# Designing an antibody Fv against a probable Fe(2+)-trafficking protein

The target was the probable Fe(2+)-trafficking protein of Pseudomonas syringae pv. syringae.

Target sequence: MTRTVMCRKYKEELPGLERAPYPGAKGEDIFNHVSQKAWADWQKHQTLLINERRLNMMNAEDRKFLQTEMDKFLSGEEYAQAEGYVPPEK

Starting Fv, with heavy (H:) and light (L:) chains each numbered sequentially: VH: EVQLVQSGAEVKKPGASVKVSCKASGYIFIRSTIHWVRQAPGQGLEWIGGIYVLFEEPFYRRKFQGRVTMTADTSTSTVYMELSSLRSEDTAVYYCARSESSYWGFEYWGQGTLVTVSS VL: DVQVTQSPSSLSASVGDRVTITCRSSESSSNSGYILPISWYLHKPGKAPQLLIYENKNLYSGVPDRFSGSGSGTDFTLTISSLQPEDFATYYCQQSRLSTPTFGQGTKVEIK

Structure prediction before any mutation:
């Protein structure tokens, strides 16, 4: 039986991941709130970002940029977030 | 070839701290989780915690919460584990180990670091 | 935390014997839609542990095919079809769900 989650990005019940994509609180958040589809779409987008922006994964600022973009991508609409979310400032 | 090379043996007194390093070679370091596992004399393997290198996000077994700190230095491809308030029962061989995102087995292990805590 | 318990704690065997080690989890791998990944390791004194099996039944690269893993629900097994001299060691099962991996207590395989 495939588990489902209420996907934060697509706002519907969709098949969830079989396991957290990495350990820790953020990995558990993704496991509980991000669908397989949304995660796969992020992986494709992540690859495009790395290639198009020539990100250096050994560079801490580039990793922070990628982490921020992951949060935006997986959260769905930014304005829906503004109602219930406050993006990190500074 | 992937390698994990740990710092050398340490002898410490009760109440002191120890910091063990684990240097990885290869590109897969950034997408890895580095775990720390120890084995006390006559005992089995005990997981201490880990750090997801991409986000520099540590996570610890509750037993060690408050005594352990794990950090990563991506410029040197090195992870550190610091254990404070040492006791004699912390005497053990400490291993670092790597898991990959495609499966959660610990496929690469360091050679181990003996930490001896004695008065 | 999911606990895993191995049996037996030790066994004696001869080269060529078939060896079976079991690992029981406190939580079913099929319950609640979670995957409960079980890994198996070989550990010799003075050496680092070696991964044998991951995700219950998958043979890790370079591991001889005399090793196999199986199981479902709460019960998992490691089988060595024909024990070799290099296989005398302590074996550990490990579950790796979410954020707190745990190891079994180990099974020592000794030469008879």
């Amino acid at each position: 039986m495939t588990r489902t989650v209420m996907c934060r990005k697509y706002k519907e019940e969709l098949p969830g991941l079989e396991r957290a994509p990495y350990p820790g609180a953020k990995g558990e958040d993704i496991f509980n709130h991000v669908s397989q589809k949304a995660w796969a779409d992020w992986q494709k987008h992540q690859t495009l970002l790395i290639n198009e922006r020539r990100l250096n994964m050994m560079n801490a600022e580039d990793r922070k940029f990628l982490q921020t973009e992951m949060d935006k991508f997986l959260s769905g609409e930014e304005y829906a977030q503004a109602e219930g979310y406050v993006p990190p400032e500074k | 070839e992937v390698q994990l090379v740990q710092s050398g043996a340490e002898v410490k007194k009760p109440g002191a701290s120890v910091k063990v390093s684990c240097k990885a070679s290869g590109y897969i370091f950034i997408r890895s989780t580095i775990h720390w596992v120890r084995q006390a004399p006559g005992q089995g393997l005990e997981w201490i915690g880990g750090i997801y290198v991409l986000f520099e996000e540590p996570f610890y077994r509750r037993k060690f919460q408050g005594r352990v700190t794990m950090t990563a230095d991506t410029s040197t491809s090195t992870v550190y584990m610091e254990l404070s308030s040492l006791r004699s029962e912390d005497t053990a061989v400490y291993y670092c180990a790597r898991s990959e995102s495609s499966y959660w087995g610990f496929e690469y292990w360091g050679q181990g670091t003996l930490v001896t805590v004695s008065s | 935390d999911v606990q895993v318990t191995q049996s037996p704690s030790s066994l004696s065997a001869s080269v060529g014997d078939r060896v079976t080690i079991t690992c029981r989890s406190s939580e079913s791998s099929s319950n609640s839609g979670y995957i409960l990944p079980i890994s198996w390791y070989l550990h010799k004194p003075g050496k680092a542990p070696q991964l044998l099996i991951y995700e219950n039944k998958n043979l890790y690269s370079g591991v001889p095919d005399r090793f196999s893993g199986s199981g479902s629900g709460t019960d998992f097994t490691l089988t060595i079809s024909s024990l070799q001299p290099e296989d005398f060691a302590t074996y550990y099962c490990q579950q790796s769900r979410l954020s707190t991996p745990t190891f079994g207590q180990g099974t020592k395989v000794e030469i008879k």

All structures and effects on binding here are a model's predictions, plausible but never measured.

## CDR-H2 and its neighbours

Step 1 combined H:L54Q, H:E57Y, L:I35Y and L:L98Y, and the predicted interaction suffered. Neither this variant nor the starting design could be placed reliably on the target, so contacts offered no explanation. The start remained the running best.

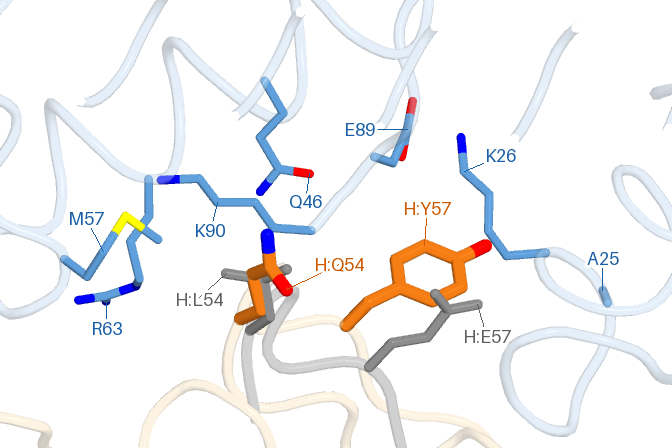
H:E57Y and H:L54Q (old side chains gray, new orange), with target A25, K26, Q46, M57, R63, E89 and K90 in blue. In every panel, a dashed line is a polar contact in that particular model; only those that persist from model to model count as bonds in the text.

Step 2 introduced H:L54F, L:S32N and L:P37Y. Predicted binding improved greatly, and all three were kept. The Fv now had a defined pose, with H:F54 against target M57 and R63 and a backbone hydrogen bond to the latter. In CDR-L1, L:Y37 only grazed target R19, and L:N32 made no lasting contact. An aromatic ring suits methionine and arginine's aliphatic stem, making H:F54 the likeliest contributor, though it was not tested alone.

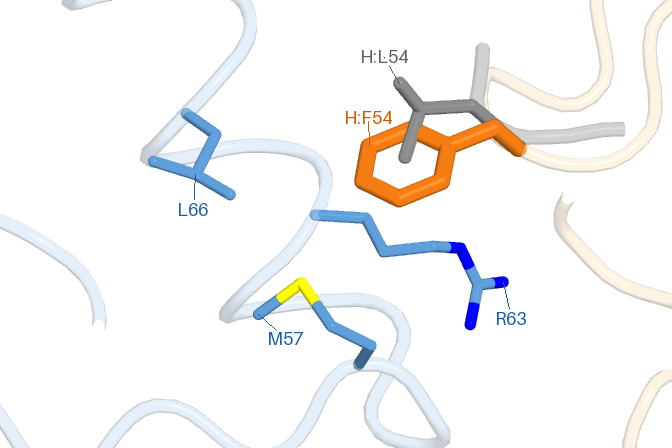
H:L54F with target M57, R63 and L66.

Step 3's variant, carrying H:I30V, H:Y52E, H:E107D and L:K57P, was modelled as a slightly stronger binder and became the running best. In CDR-H1, H:V30 retained target M58 but exchanged M57 for R63, to which framework H:T74 gained a hydrogen bond. H:E52 lay against target Y22 and P23, as the tyrosine had. The other two positions made no stable contact, and no single mutation could be credited.

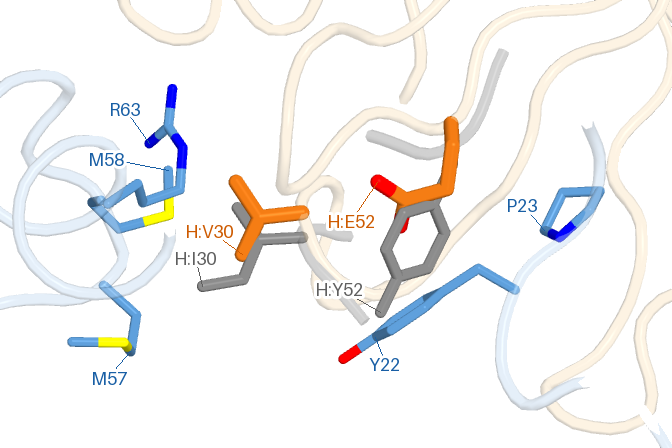
H:I30V and H:Y52E with target Y22, P23, M57, M58 and R63.

Step 4 made H:V53L alone. The computed interaction benefited, and the mutation was kept. Both side chains merely brushed target R63, but H:F29 now reached target M58, H:V30 reached target M57, and H:F54 gained a backbone hydrogen bond to target Q67. The larger leucine probably helped by repositioning its neighbours.

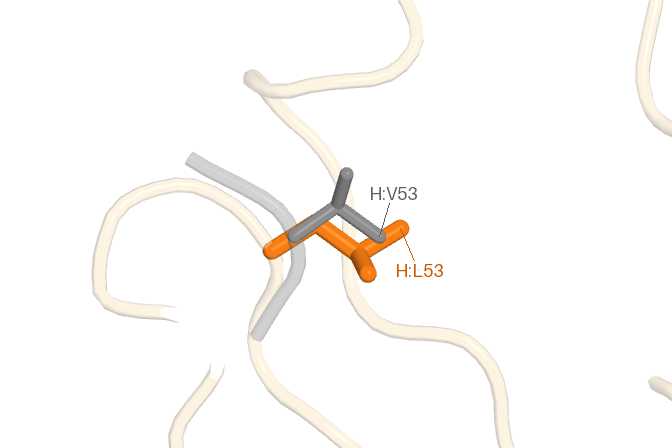
H:V53L, with no target residue near enough to draw.

Step 5 paired H:R31G with H:E57D. Predicted binding worsened, and both were dropped. H:E57 had hydrogen-bonded to the backbone of target A25 and K26, whereas the shorter aspartate reached only A25. Contacts also shifted at H:F54, which lost target M57, and at H:S102. Neither H:R31 nor H:G31 engaged the target steadily, but glycine can loosen a loop, so either mutation could have been responsible.

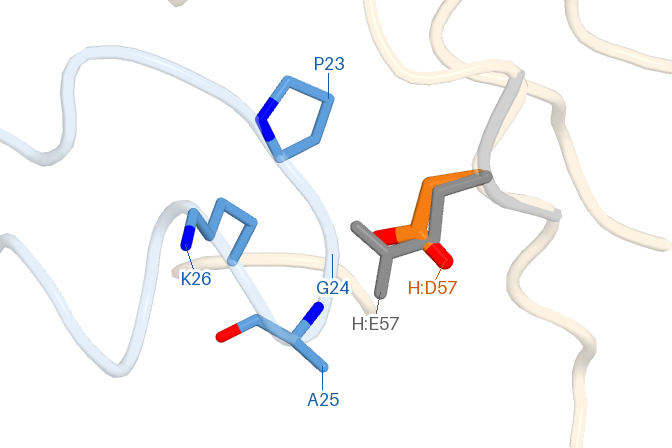
H:E57D with target P23, G24, A25 and K26.

## CDR-L1 and the CDR-H2 aromatics

Step 6's L:I35K variant was predicted to bind about as well as the running best and was not adopted. Lysine preserved isoleucine's packing against target E18 and added a salt bridge, while L:L98 and L:S99 gained contacts with target F31 and E28, respectively. The cost of stripping water from the charges may have offset these gains.

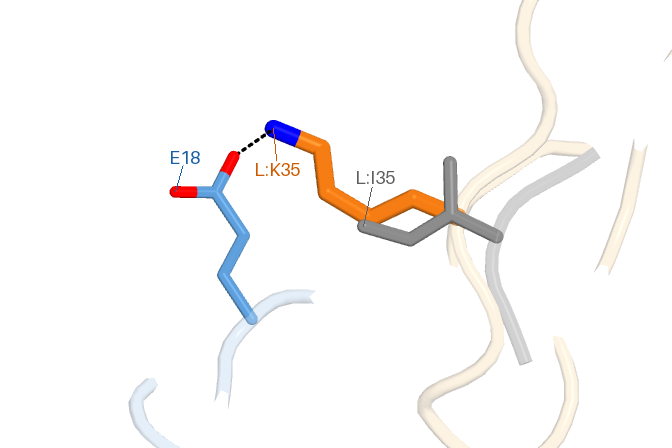
L:I35K with target E18.

Step 7 brought H:F54M, H:F55E and L:Y37W. The modelled interaction suffered badly, and the set was discarded. H:F54 had nestled against target M57, R63 and Q67, H:F55 against target Y22, K26, Q67 and M70, and L:Y37 against target R19. Afterwards, no reliable pose remained. Removing two rings and placing a charge on a partly hydrophobic surface was a plausible cause, although the three effects could not be separated.

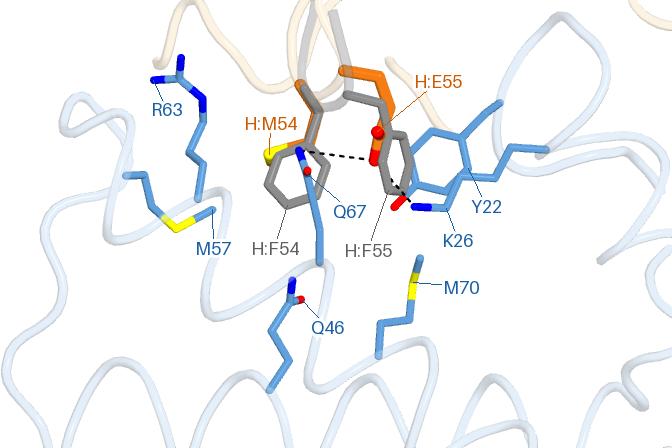
H:F54M and H:F55E with target Y22, K26, Q46, M57, R63, Q67 and M70.

## CDR-H3, CDR-L3 and the target's R19–K26 stretch

Step 8 combined H:Y103P, L:R97L and L:P101Y. Computed binding improved slightly, and all were carried forward. None of these positions touched the target consistently before or after, so contacts did not explain the gain.

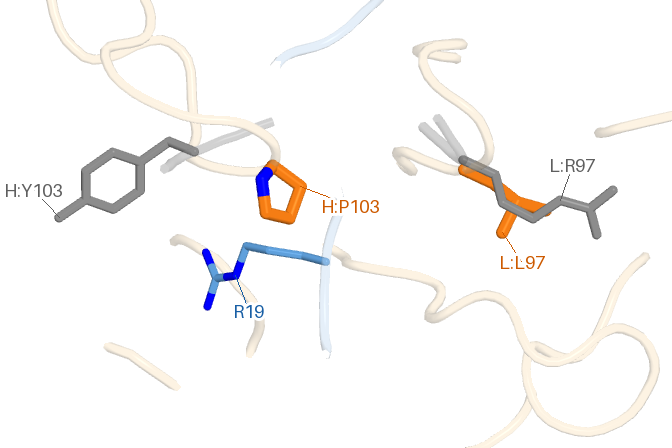
H:Y103P and L:R97L with target R19.

Step 9's variant, with H:S101R and L:S96E, was a stronger predicted binder and became the running best. Neither serine had made a stable contact. Now L:E96 formed a salt bridge with target R19, while H:R101 just skimmed target P21. The charge pair seemed the likelier explanation, but neither mutation was isolated.

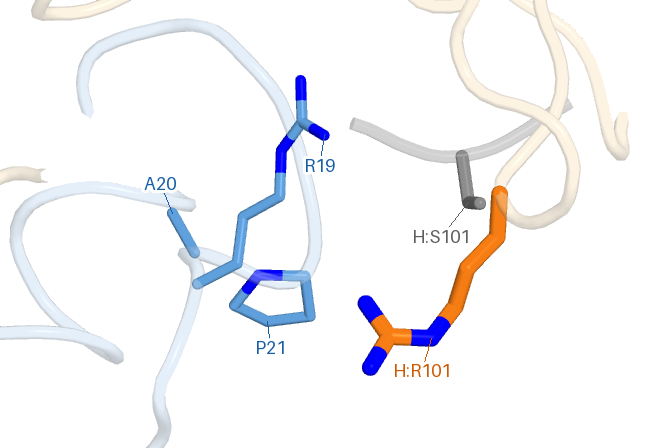
H:S101R with target R19, A20 and P21.

Step 10 introduced H:E52D, H:E57D, H:R101P and H:W104R. The predicted interaction suffered severely, and none was kept. H:W104 had covered target R19, P21 and P23. Its replacement hydrogen-bonded to the backbone of target A20 but lost both prolines and put a positive charge beside R19. H:D52 lost target Y22, H:D57 retained only its bond to target A25, and H:P101 made no lasting contact. Repulsion and reduced packing probably acted together.

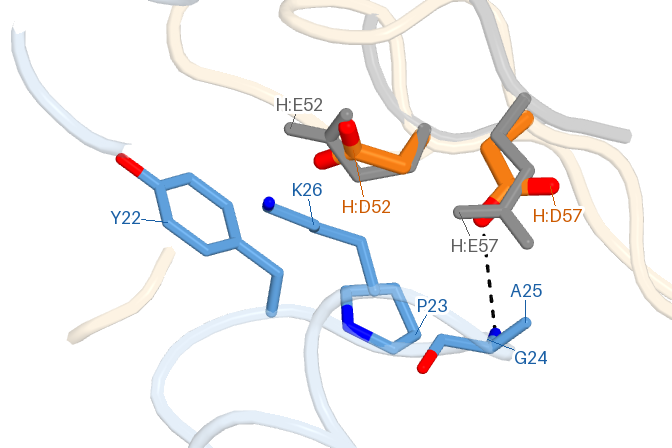
H:E57D and H:E52D with target Y22, P23, G24, A25 and K26.

Step 11 tested H:E57D alone. Modelled binding held, and the running best kept its glutamate. Aspartate gave up packing against target G24 and A25, but this time preserved both hydrogen bonds to the target backbone. This suggested that the losses in steps 5 and 10 depended on the accompanying mutations or the surrounding sequence.

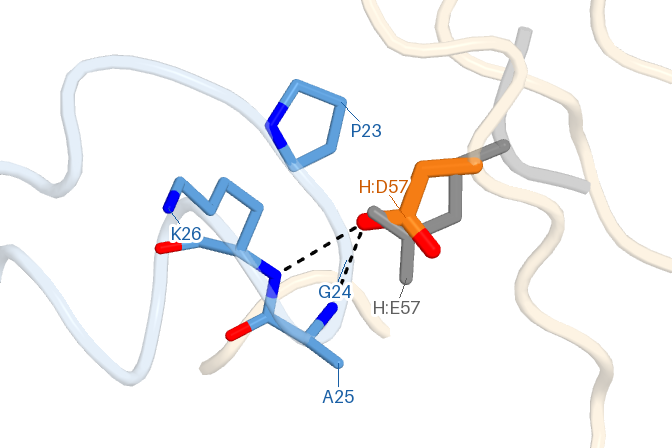
H:E57D with target P23, G24, A25 and K26.

## The light-chain loops

Step 12's L:Y101E variant was computed to be a roughly equivalent binder and was set aside. The tyrosine had grazed target R19, and the glutamate found no steady partner, although L:E55 and L:S99 gained contacts. Placing an acid near an arginine did not guarantee a salt bridge.

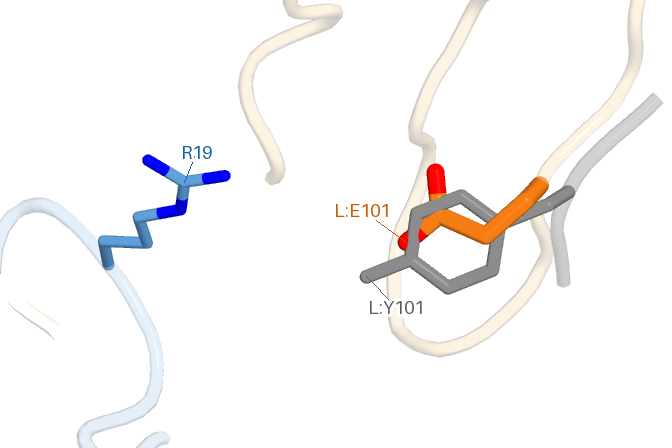
L:Y101E with target R19.

Step 13 paired L:Y34K with L:L98R. The predicted interaction was essentially unaffected, and neither was retained. L:K34 rested against target F31, as the tyrosine had, and added a salt bridge to target E28, perhaps compensating for the lost ring. Neither L:L98 nor L:R98 made a stable contact.

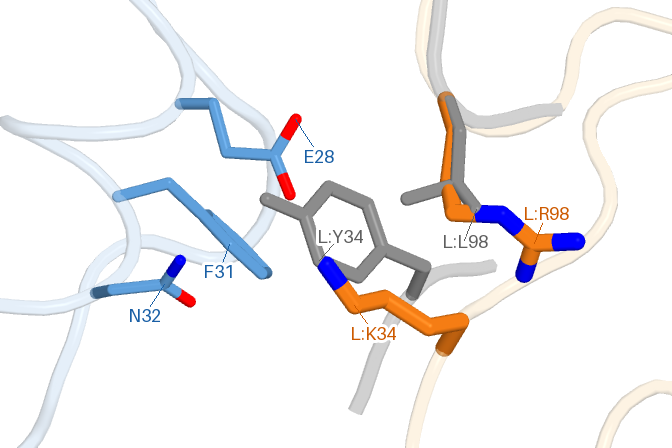
L:Y34K and L:L98R with target E28, F31 and N32.

Step 14 repeated L:I35K. Predicted binding improved slightly, and the mutation was kept. Here isoleucine had only brushed target E18, whereas lysine formed a salt bridge with it. In step 6 the isoleucine had been better packed, which may explain why replacing it then brought no gain.

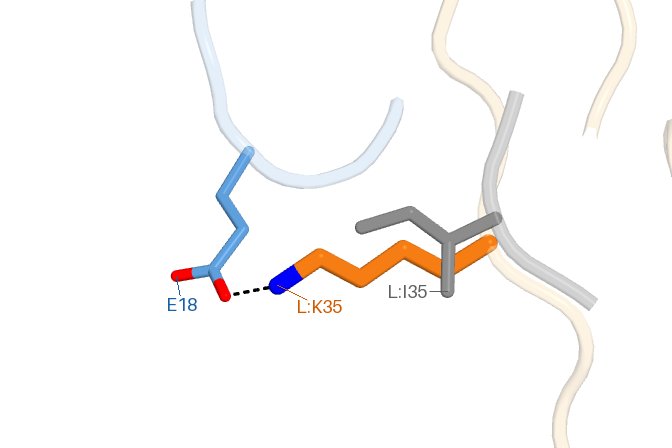
L:I35K with target E18.

## The whole interface

Step 14 gave the best design overall, predicted to bind far better than the start: VH: EVQLVQSGAEVKKPGASVKVSCKASGYIFVRSTIHWVRQAPGQGLEWIGGIELFFEEPFYRRKFQGRVTMTADTSTSTVYMELSSLRSEDTAVYYCARSERSPWGFDYWGQGTLVTVSS VL: DVQVTQSPSSLSASVGDRVTITCRSSESSSNNGYKLYISWYLHKPGKAPQLLIYENPNLYSGVPDRFSGSGSGTDFTLTISSLQPEDFATYYCQQELLSTYTFGQGTKVEIK

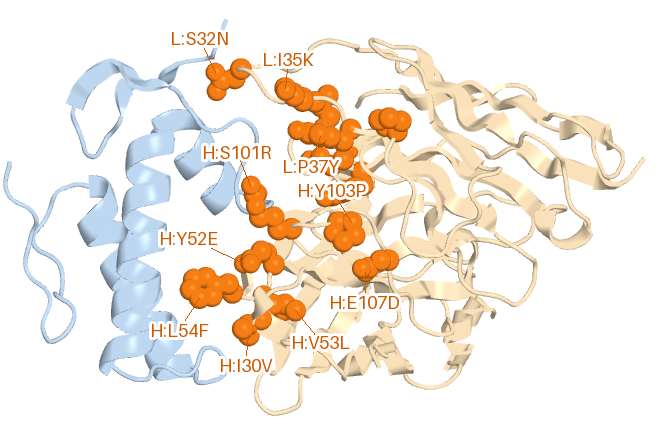
The final complex, with the target pale blue, the binder pale orange and side chains that differ from the start as orange spheres.

The predictions favored an aromatic core: H:F54 against target M57, R63 and Q67, H:F55 against target Y22, K26, Q67 and M70, and H:W104 over target R19 and P23. Hydrophobic H:F29 and H:V30 covered target M58, apparently helped by leucine at H:53.

Around that core, they favored complementary charges and hydrogen bonds. Acidic L:E55 and L:E96 paired with target R19, H:E56 with target R63, and basic L:K35 with target E18. At H:57, either acid served when it reached the backbone of both target A25 and K26.

The changes to avoid, each seen only in combination, were removing the CDR-H2 rings at H:54 and H:55, replacing H:W104 with a positive charge beside target R19, and putting glycine at H:31. Extra salt bridges from CDR-L1 offered at most a slight predicted gain.